# Designing a minibinder for an archaeal SRPBCC protein

The target is an SRPBCC domain-containing protein from Archaea.

Target sequence: MESLKFEVKVVAPLGEVYEAWLDTDTIKKWFSPEAHIDPRLEGAYELFFDPKDHDHMSTKGCTITQFKPKELLGFSWKGPDQYAELMNEPTPSTQVKVDFREENGETRLSLEHTGWGEGEQWAEAREWHRSAWEDVLAQLKSFMSGK

Starting binder sequence: DEEEEELEEAMEKLARALVEAGLENFPYIALSALDQIFKAFRKKGKKLKKKKQRKAYRKFRRILKEIREEEEEEQ

In silico complex, binder last:
């Protein structure tokens, strides 16, 4: 099934925008209330959306699959509980890639989410994530501009 | 429609609870919480069609944004 693709301009220096995806103290301001990230290829990329239950509503067990400082960040992904059987079992099947490019002292960010299966359930999960990513990227833009 | 009013009231209460807990900025949490409302409606025999669920998602996101902006202006 077709990937999800987004492109946004972030009014902030590239290095700061790139670090906002990797620095756990920063991520807690815009993406997830808790995170465990080891910034290296095959390092952990775990977001915990429910701080009271790390086994649900999280990307626990996800890893960085593409890593090129200030250029590229890719990681595996887990869907929310309602799509967990579809997206996360037996192993996470979707992948997020974020490309960063400097543009006039600001950052152009491209996000692609791939690995969507076929059928109505996959289409629903994909549209759910389209809405979620729109909001997440809007939050990133707001956070970075308000610094 | 009484069913639509019940849904909107639940969404507004949920949105304010998320803002109060400081969780309104985490869309993954917000959208998943809304889906719990849909699950509760199904248990009461009030299944919402997907079209209405999509409309509710859009409205819920708008409500969260408005409440968040309201809180920011008060500070």
């Amino acid at each position: 099934m077709e990937s999800l693709k987004f492109e946004v301009k972030v009014v902030a220096p590239l290095g700061e925008v790139y670090e906002a995806w990797l620095d756990t103290d920063t991520i807690k301001k815009w993406f997830s209330p808790e995170a465990h990230i080891d910034p290296r290829l095959e390092g952990a990329y775990e977001l915990f959306f429910d701080p009271k239950d790390h086994d649900h509503m999280s990307t626990k067990g996800c890893t960085i699959t593409q890593f090129k400082p200030k250029e590229l960040l890719g990681f595996s992904w887990k869907g929310p509980d309602q799509y967990a059987e579809l997206m996360n079992e037996p192993t996470p099947s979707t992948q997020v890639k974020v490309d960063f490019r400097e543009e006039n002292g600001e950052t152009r960010l491209s996000l692609e989410h791939t690995g969507w299966g076929e059928g109505e359930q996959w289409a629903e999960a994909r549209e759910w994530h389209r809405s979620a990513w729109e909001d997440v990227l809007a939050q990133l833009k707001s956070f970075m501009s308000g610094k | 429609d009484e069913e639509e009013e019940e849904l909107e009231e639940a969404m507004e209460k949920l949105a304010r609870a998320l803002v109060e807990a400081g969780l309104e900025n985490f869309p993954y949490i917000a959208l998943s919480a809304l889906d719990q409302i849909f699950k509760a409606f199904r248990k009461k025999g009030k299944k919402l069609k997907k079209k209405k669920q999509r409309k509710a998602y859009r409205k819920f996101r708008r409500i969260l944004k408005e409440i968040r902006e309201e809180e920011e202006e008060e500070q």

All structures and binding outcomes here come from computation, and none has been measured.

## The binder's loop and the start of helix 2

The first variant is P27Y/K50N. Binder Pro27 opens helix 2 against target Asp135 and Val136, while Lys50, on helix 3, forms salt bridges with target Glu120 and Glu124. Following these replacements, predicted binding is reduced. The complex has no reliable pose. A crowded ring or lost charge pairing could be responsible, but the pair cannot be separated.

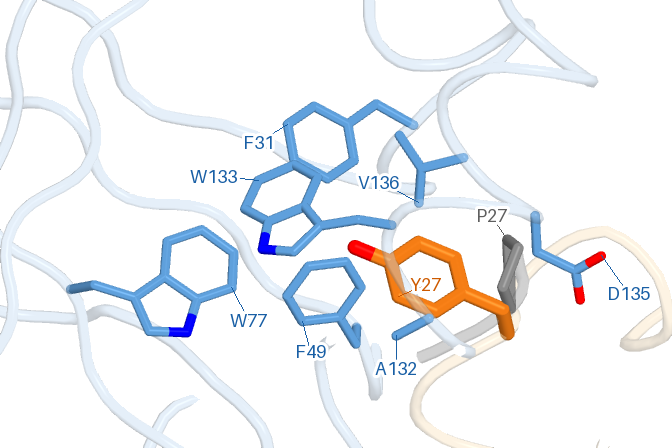
P27Y near target Asp135 and Val136, with the old side chain gray, the new one orange and target residues blue. Dashes in these pictures mark polar contacts in a single prediction; only those that persist from model to model count as bonds in the text.

Next is Y28R/L31M. Binder Tyr28 lies against target Phe49, Met57, Trp77, Pro80 and Trp128, and Leu31 against target Trp128, Ser131 and Ala132. The variant's predicted affinity, set against the running best, comes out about even. Arg28 keeps only Phe49 and Trp128, while Met31 retains leucine's partners. Arginine's flat end may partly imitate a ring, but the starting design stays.

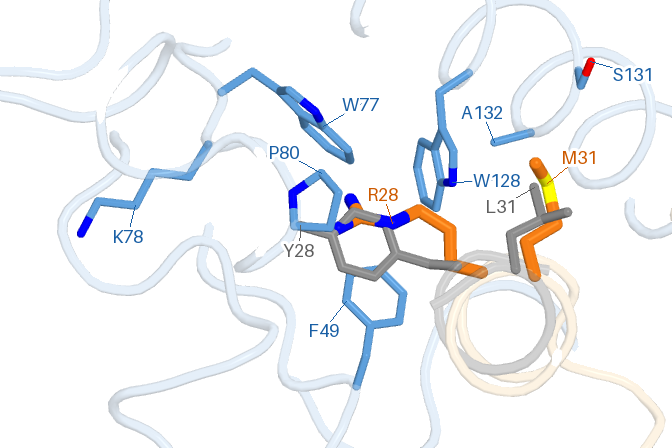
Y28R/L31M with target Phe49, Trp77, Trp128 and Ala132.

N25H alters a binder loop residue that rests on target Gln139. With histidine introduced, computed affinity falls. No dependable pose emerges, perhaps because the loop accommodates compact asparagine more easily than a ring.

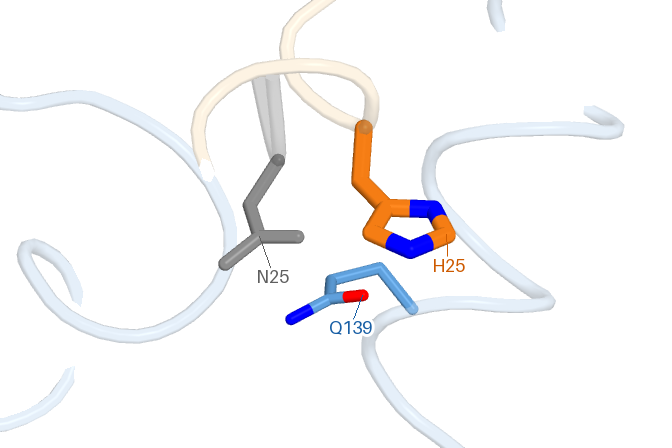
N25H beside target Gln139.

Y28K/L31Q replaces the binder tyrosine and leucine that flank target Trp128. Modelled binding under this pair is impaired, and the binder's placement becomes uncertain. Two flexible, polar side chains probably cover this hydrophobic surface poorly, though neither can be blamed individually.

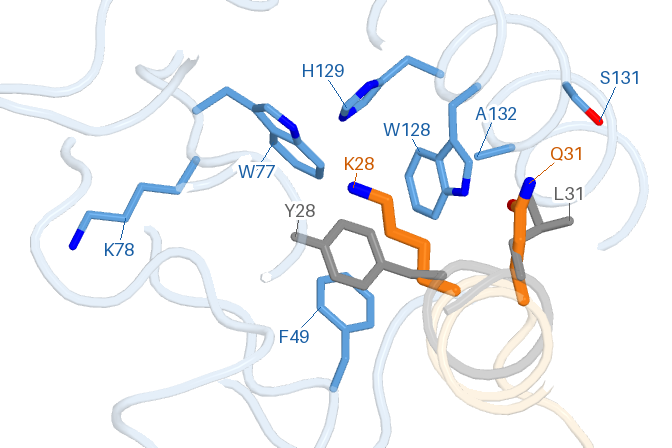
Y28K/L31Q with target Phe49, Trp77, Trp128 and Ala132.

## Around target Trp128 and Ser131

Y57K changes a tyrosine on binder helix 3 that only grazes target Trp128. Following Y57K, predicted binding is enhanced. Lys57 lies against target Ser131 and hydrogen-bonds to it. Binder Ile29 also reaches target Asp50, and binder Ser32 gains a hydrogen bond to target Gln82. A slimmer polar side chain seems to suit this edge, and the variant becomes the running best.

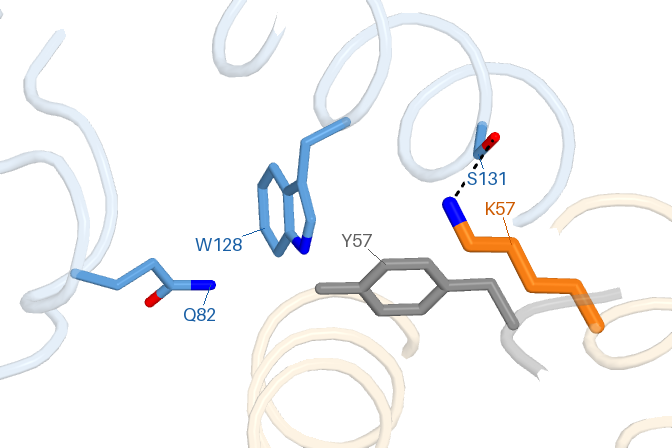
Y57K with target Gln82, Trp128 and Ser131.

L31A shortens the binder leucine covering target Trp128, Ser131 and Ala132. Against the running best, its expected affinity comes out behind. The pose is unresolved, and a likely reason is that alanine's methyl group leaves the space beside the tryptophan unfilled.

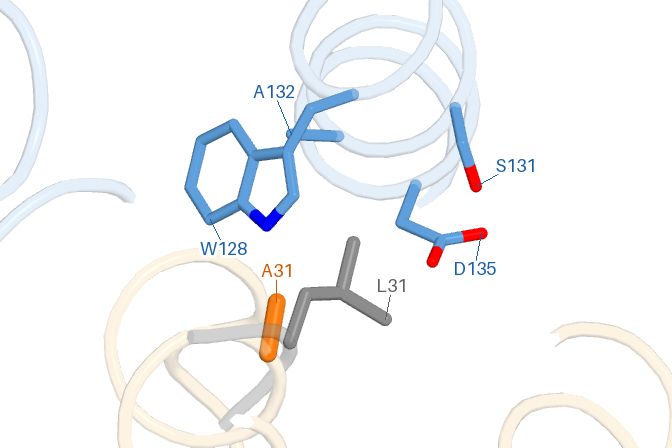
L31A with target Trp128, Ser131 and Ala132.

K57Q replaces the binder lysine that hydrogen-bonds to target Ser131. With glutamine introduced, predicted affinity rises, and Gln57 is carried forward. It only brushes Ser131, so the contacts do not explain the gain. A shorter, neutral side chain may simply be easier to accommodate.

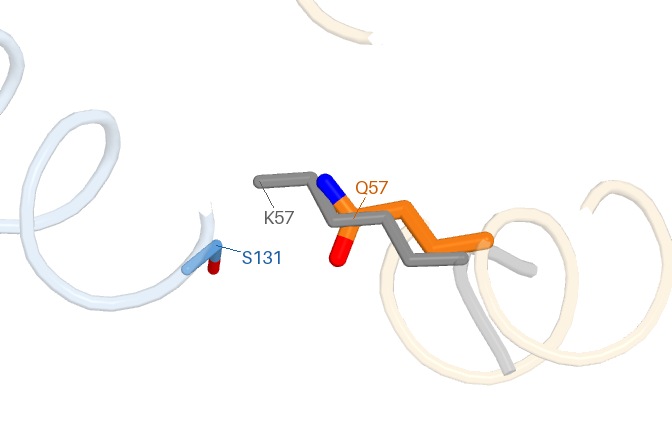
K57Q beside target Ser131.

Q57R puts arginine in place of that lightly touching glutamine. Computed binding under Q57R is impaired. Arg57 finds no lasting partner on the target, although binder Asp35 gains a hydrogen bond to target Trp128. Extra length and charge apparently offer nothing here.

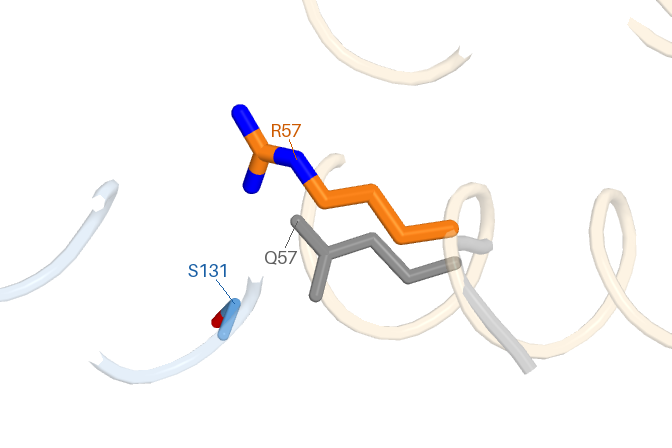
Q57R beside target Ser131.

## Helix 2 and its neighboring loop

Y28Q removes the binder ring that sits among target Phe49, Met57, Trp77, Pro80 and Trp128. In the running best, this tyrosine also hydrogen-bonds to the backbone of target Lys78 and Gly79. Following Y28Q, predicted binding is sharply reduced, with no trustworthy pose. Glutamine can form hydrogen bonds too, but probably lacks the broad face needed among these aromatic residues.

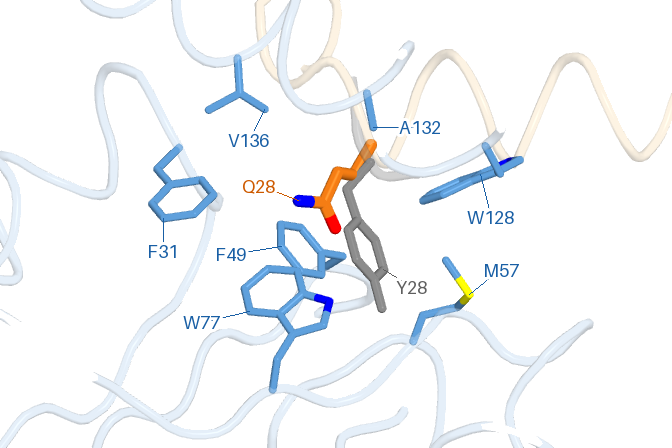
Y28Q with target Phe49, Met57, Trp77 and Trp128.

K39E reverses the charge of a binder helix 2 residue that skims target Gln82. Its modelled affinity comes out behind the running best. Glu39 makes no consistent target contact, while binder Asp35 gains contact with Gln82 and a hydrogen bond to target Trp128. Those changes leave the loss unexplained, though repulsion from Asp35, one turn away, is a possibility.

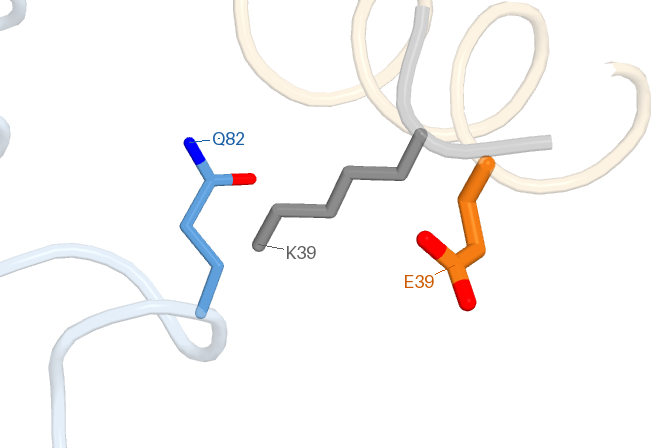
K39E beside target Gln82.

F26L changes the binder loop phenylalanine that lies across target Lys28, Trp30, Phe31, Ser32 and Pro33. With leucine introduced, predicted affinity falls steeply. The binder cannot be placed with confidence. Since leucine is also hydrophobic, the ring's size and flatness are probably what matter.

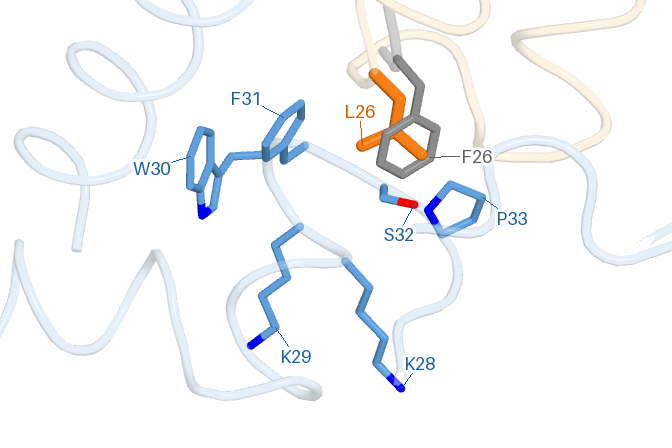
F26L with target Lys28, Trp30, Phe31, Ser32 and Pro33.

S32T adds a methyl group to the binder serine that touches target Met57 and hydrogen-bonds to target Gln82. Expected binding under S32T is impaired. Thr32 keeps Met57 but loses the Gln82 bond. Binder Leu23 leaves target Pro33 and binder Tyr28 loses its bond to the target Lys78 backbone, although binder Asp35 gains one to target Trp128. The branch may shift how the helix sits in this particular design.

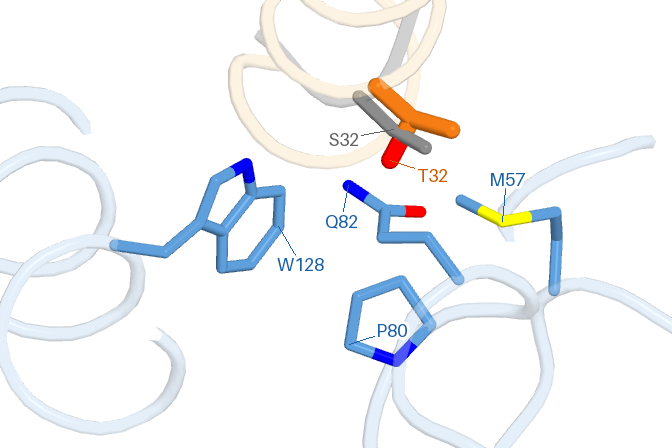
S32T with target Met57, Pro80, Gln82 and Trp128.

Y28F removes the hydroxyl from binder Tyr28, which bonds to the backbone of target Lys78 and Gly79 while its ring lies among target aromatics. Following Y28F, predicted binding is enhanced. Phe28 keeps target Phe49, Trp77 and Trp128, and trades Met57 and Pro80 for target Phe31, Ala132, Trp133 and Val136. Binder Leu31 loses target Ser131. Without a hydroxyl to satisfy, the ring seems free to settle into a more hydrophobic pocket. This is the new running best.

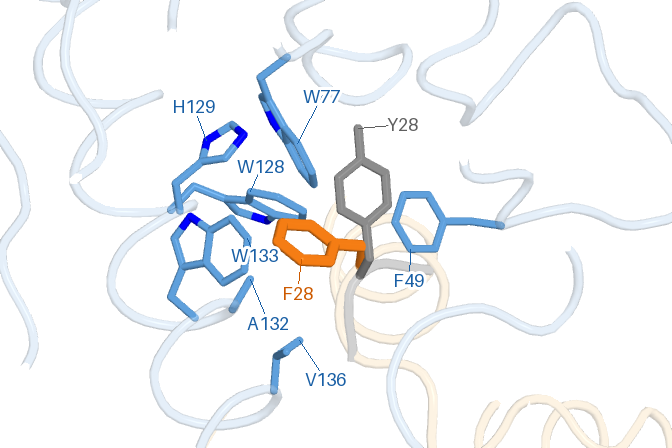
Y28F with target Phe49, Trp77, Trp128, Trp133 and Val136.

F26Y adds a hydroxyl to the binder ring lying over target Lys28 and Trp30 through Pro33. Its computed affinity comes out roughly even with the running best. Tyr26 stays on target Phe31, Ser32 and Pro33 and hydrogen-bonds to the Lys28 backbone, but loses Trp30. Binder Pro27 gains target Gln139, and binder Leu31 regains target Ser131. Either ring appears adequate, and Phe26 stays.

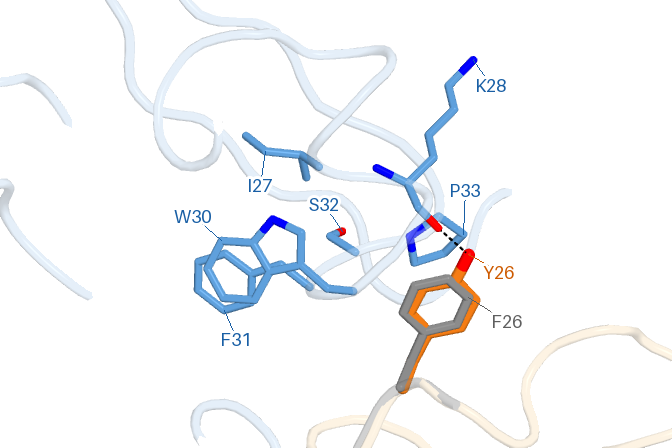
F26Y with target Lys28, Trp30, Phe31, Ser32 and Pro33.

## Facing the target helix from Glu124 to Gln139

Q57R returns, now alongside Phe28, replacing the binder glutamine that brushes target Ser131. With arginine introduced, predicted affinity falls sharply. Arg57 makes only glancing contact with target Trp128 and Ser131. Binder Leu31 regains Ser131, but Leu23 loses target Pro33 and Asn25 loses its backbone hydrogen bond with target Gln139. The long side chain may disturb the fit well beyond its own position.

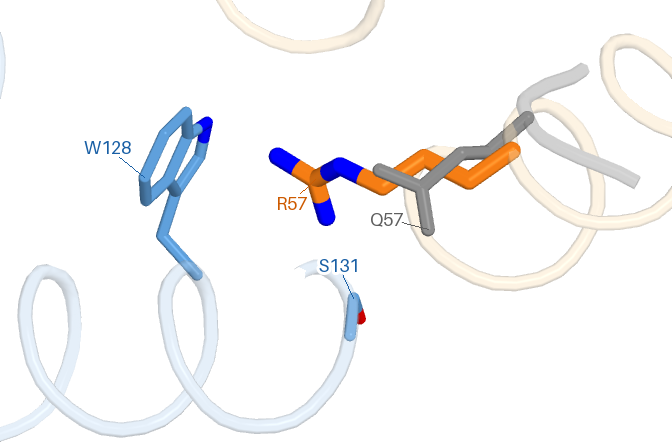
Q57R with target Trp128 and Ser131.

L31V alters the binder leucine now resting on target Trp128 and Ala132. Modelled binding under L31V is severely impaired. Val31 reaches only Trp128. Binder Leu23 also loses target Pro51, and the hydrogen bonds from binder Asn25 and Ser32 to target Gln139 and Gln82 disappear. Like alanine, valine is probably too short, and its early branching is less suited to a helix.

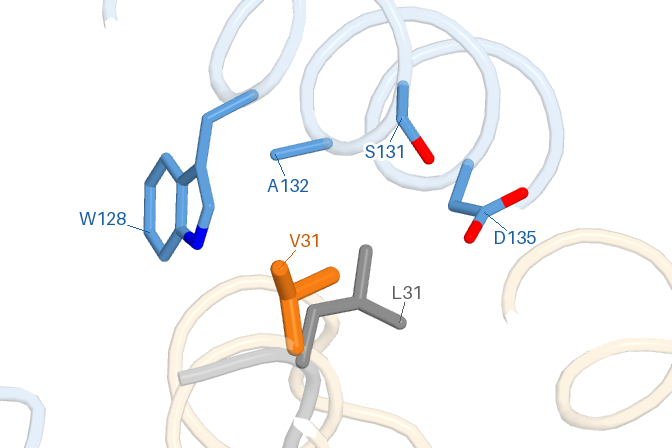
L31V with target Trp128, Ser131 and Ala132.

P27S/S32T changes the binder proline on target Asp135 and Val136, together with the serine that touches target Met57 and bonds to target Gln82. Following this pair, predicted binding is enhanced, and both are kept. Ser27 lightly touches target Ala132, Asp135 and Val136, while Thr32 keeps serine's contacts and also leans on Gln82. Binder Lys50 forms salt bridges with target Glu120 and Glu124, and binder Leu31 regains target Ser131, though the Asn25 bond to target Gln139 goes. Threonine alone fared worse in the Tyr28 design, so its effect may depend on its neighbors, and neither replacement can take sole credit.

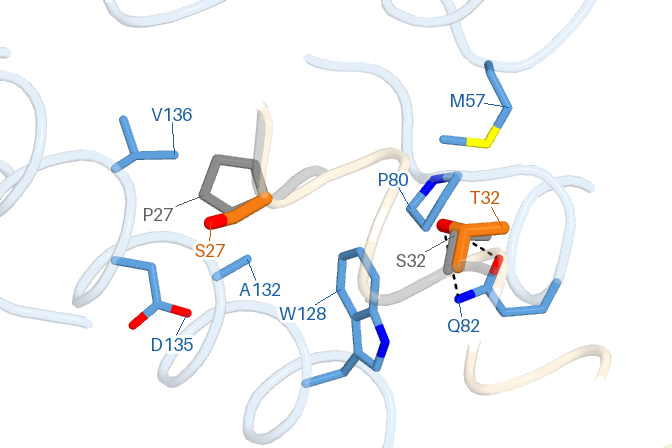
P27S/S32T with target Met57, Gln82, Asp135 and Val136.

L64R/E71Y replaces two binder helix 3 residues that have no sustained contact with the target. The variant's predicted affinity comes out ahead, making it the running best. Arg64 forms a salt bridge with target Asp135, while Tyr71 remains out of contact. Binder Ser27 now hydrogen-bonds to Asp135, and binder Asn25 to the target Lys29 backbone. Binder Thr32 loses target Gln82, and Leu23 loses target Pro51. Better pairing around Asp135 is a plausible explanation, but no variant isolates the arginine.

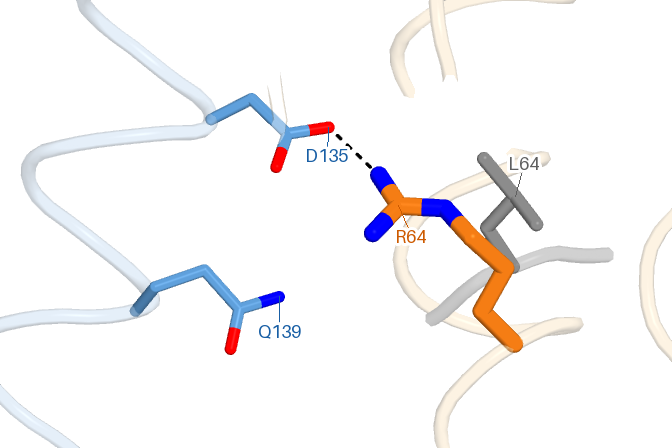
L64R near target Asp135 and Gln139.

## The assembled interface

That last variant is the best overall, carrying P27S/Y28F/S32T/Y57Q/L64R/E71Y. It has a confidently modelled interface and is predicted to bind far better than the starting design.

Final binder sequence: DEEEEELEEAMEKLARALVEAGLENFSFIALTALDQIFKAFRKKGKKLKKKKQRKAQRKFRRIRKEIREEYEEEQ

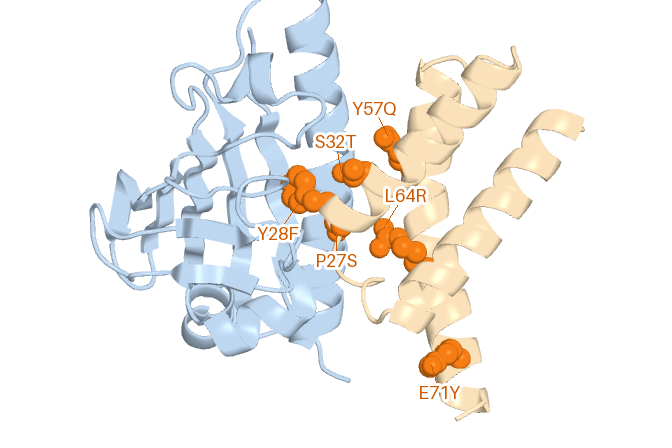
The final complex, with the target pale blue, the binder pale orange and side chains that differ from the start as orange spheres.

The predictions favor a hydrophobic center built on binder positions 26, 28 and 31. Position 26 needs an aromatic ring, phenylalanine or tyrosine, over target Phe31 through Pro33. Position 28 does best with phenylalanine among target Phe49, Trp77, Trp128 and Trp133. Position 31 needs leucine's reach toward target Trp128 and Ala132. Arg28 with Met31 is tolerated but brings no predicted gain.

Around that center, the predictions favor compact polar residues: binder Asn25 in the loop, and Gln57, which hydrogen-bonds to target Ser131 in the final model. Binder Ile29 covers target Pro33 and Phe49, and binder Asp35 bonds to target Gln82 and Trp128, though neither was varied. Binder Ser27 and Arg64 engage target Asp135, and Thr32 rests on target Met57, each supported only as part of a pair.

The computed outcomes argue against leucine at binder position 26, glutamine at 28, and alanine or valine at 31. They also disfavor histidine at 25, glutamate at 39 and arginine at 57.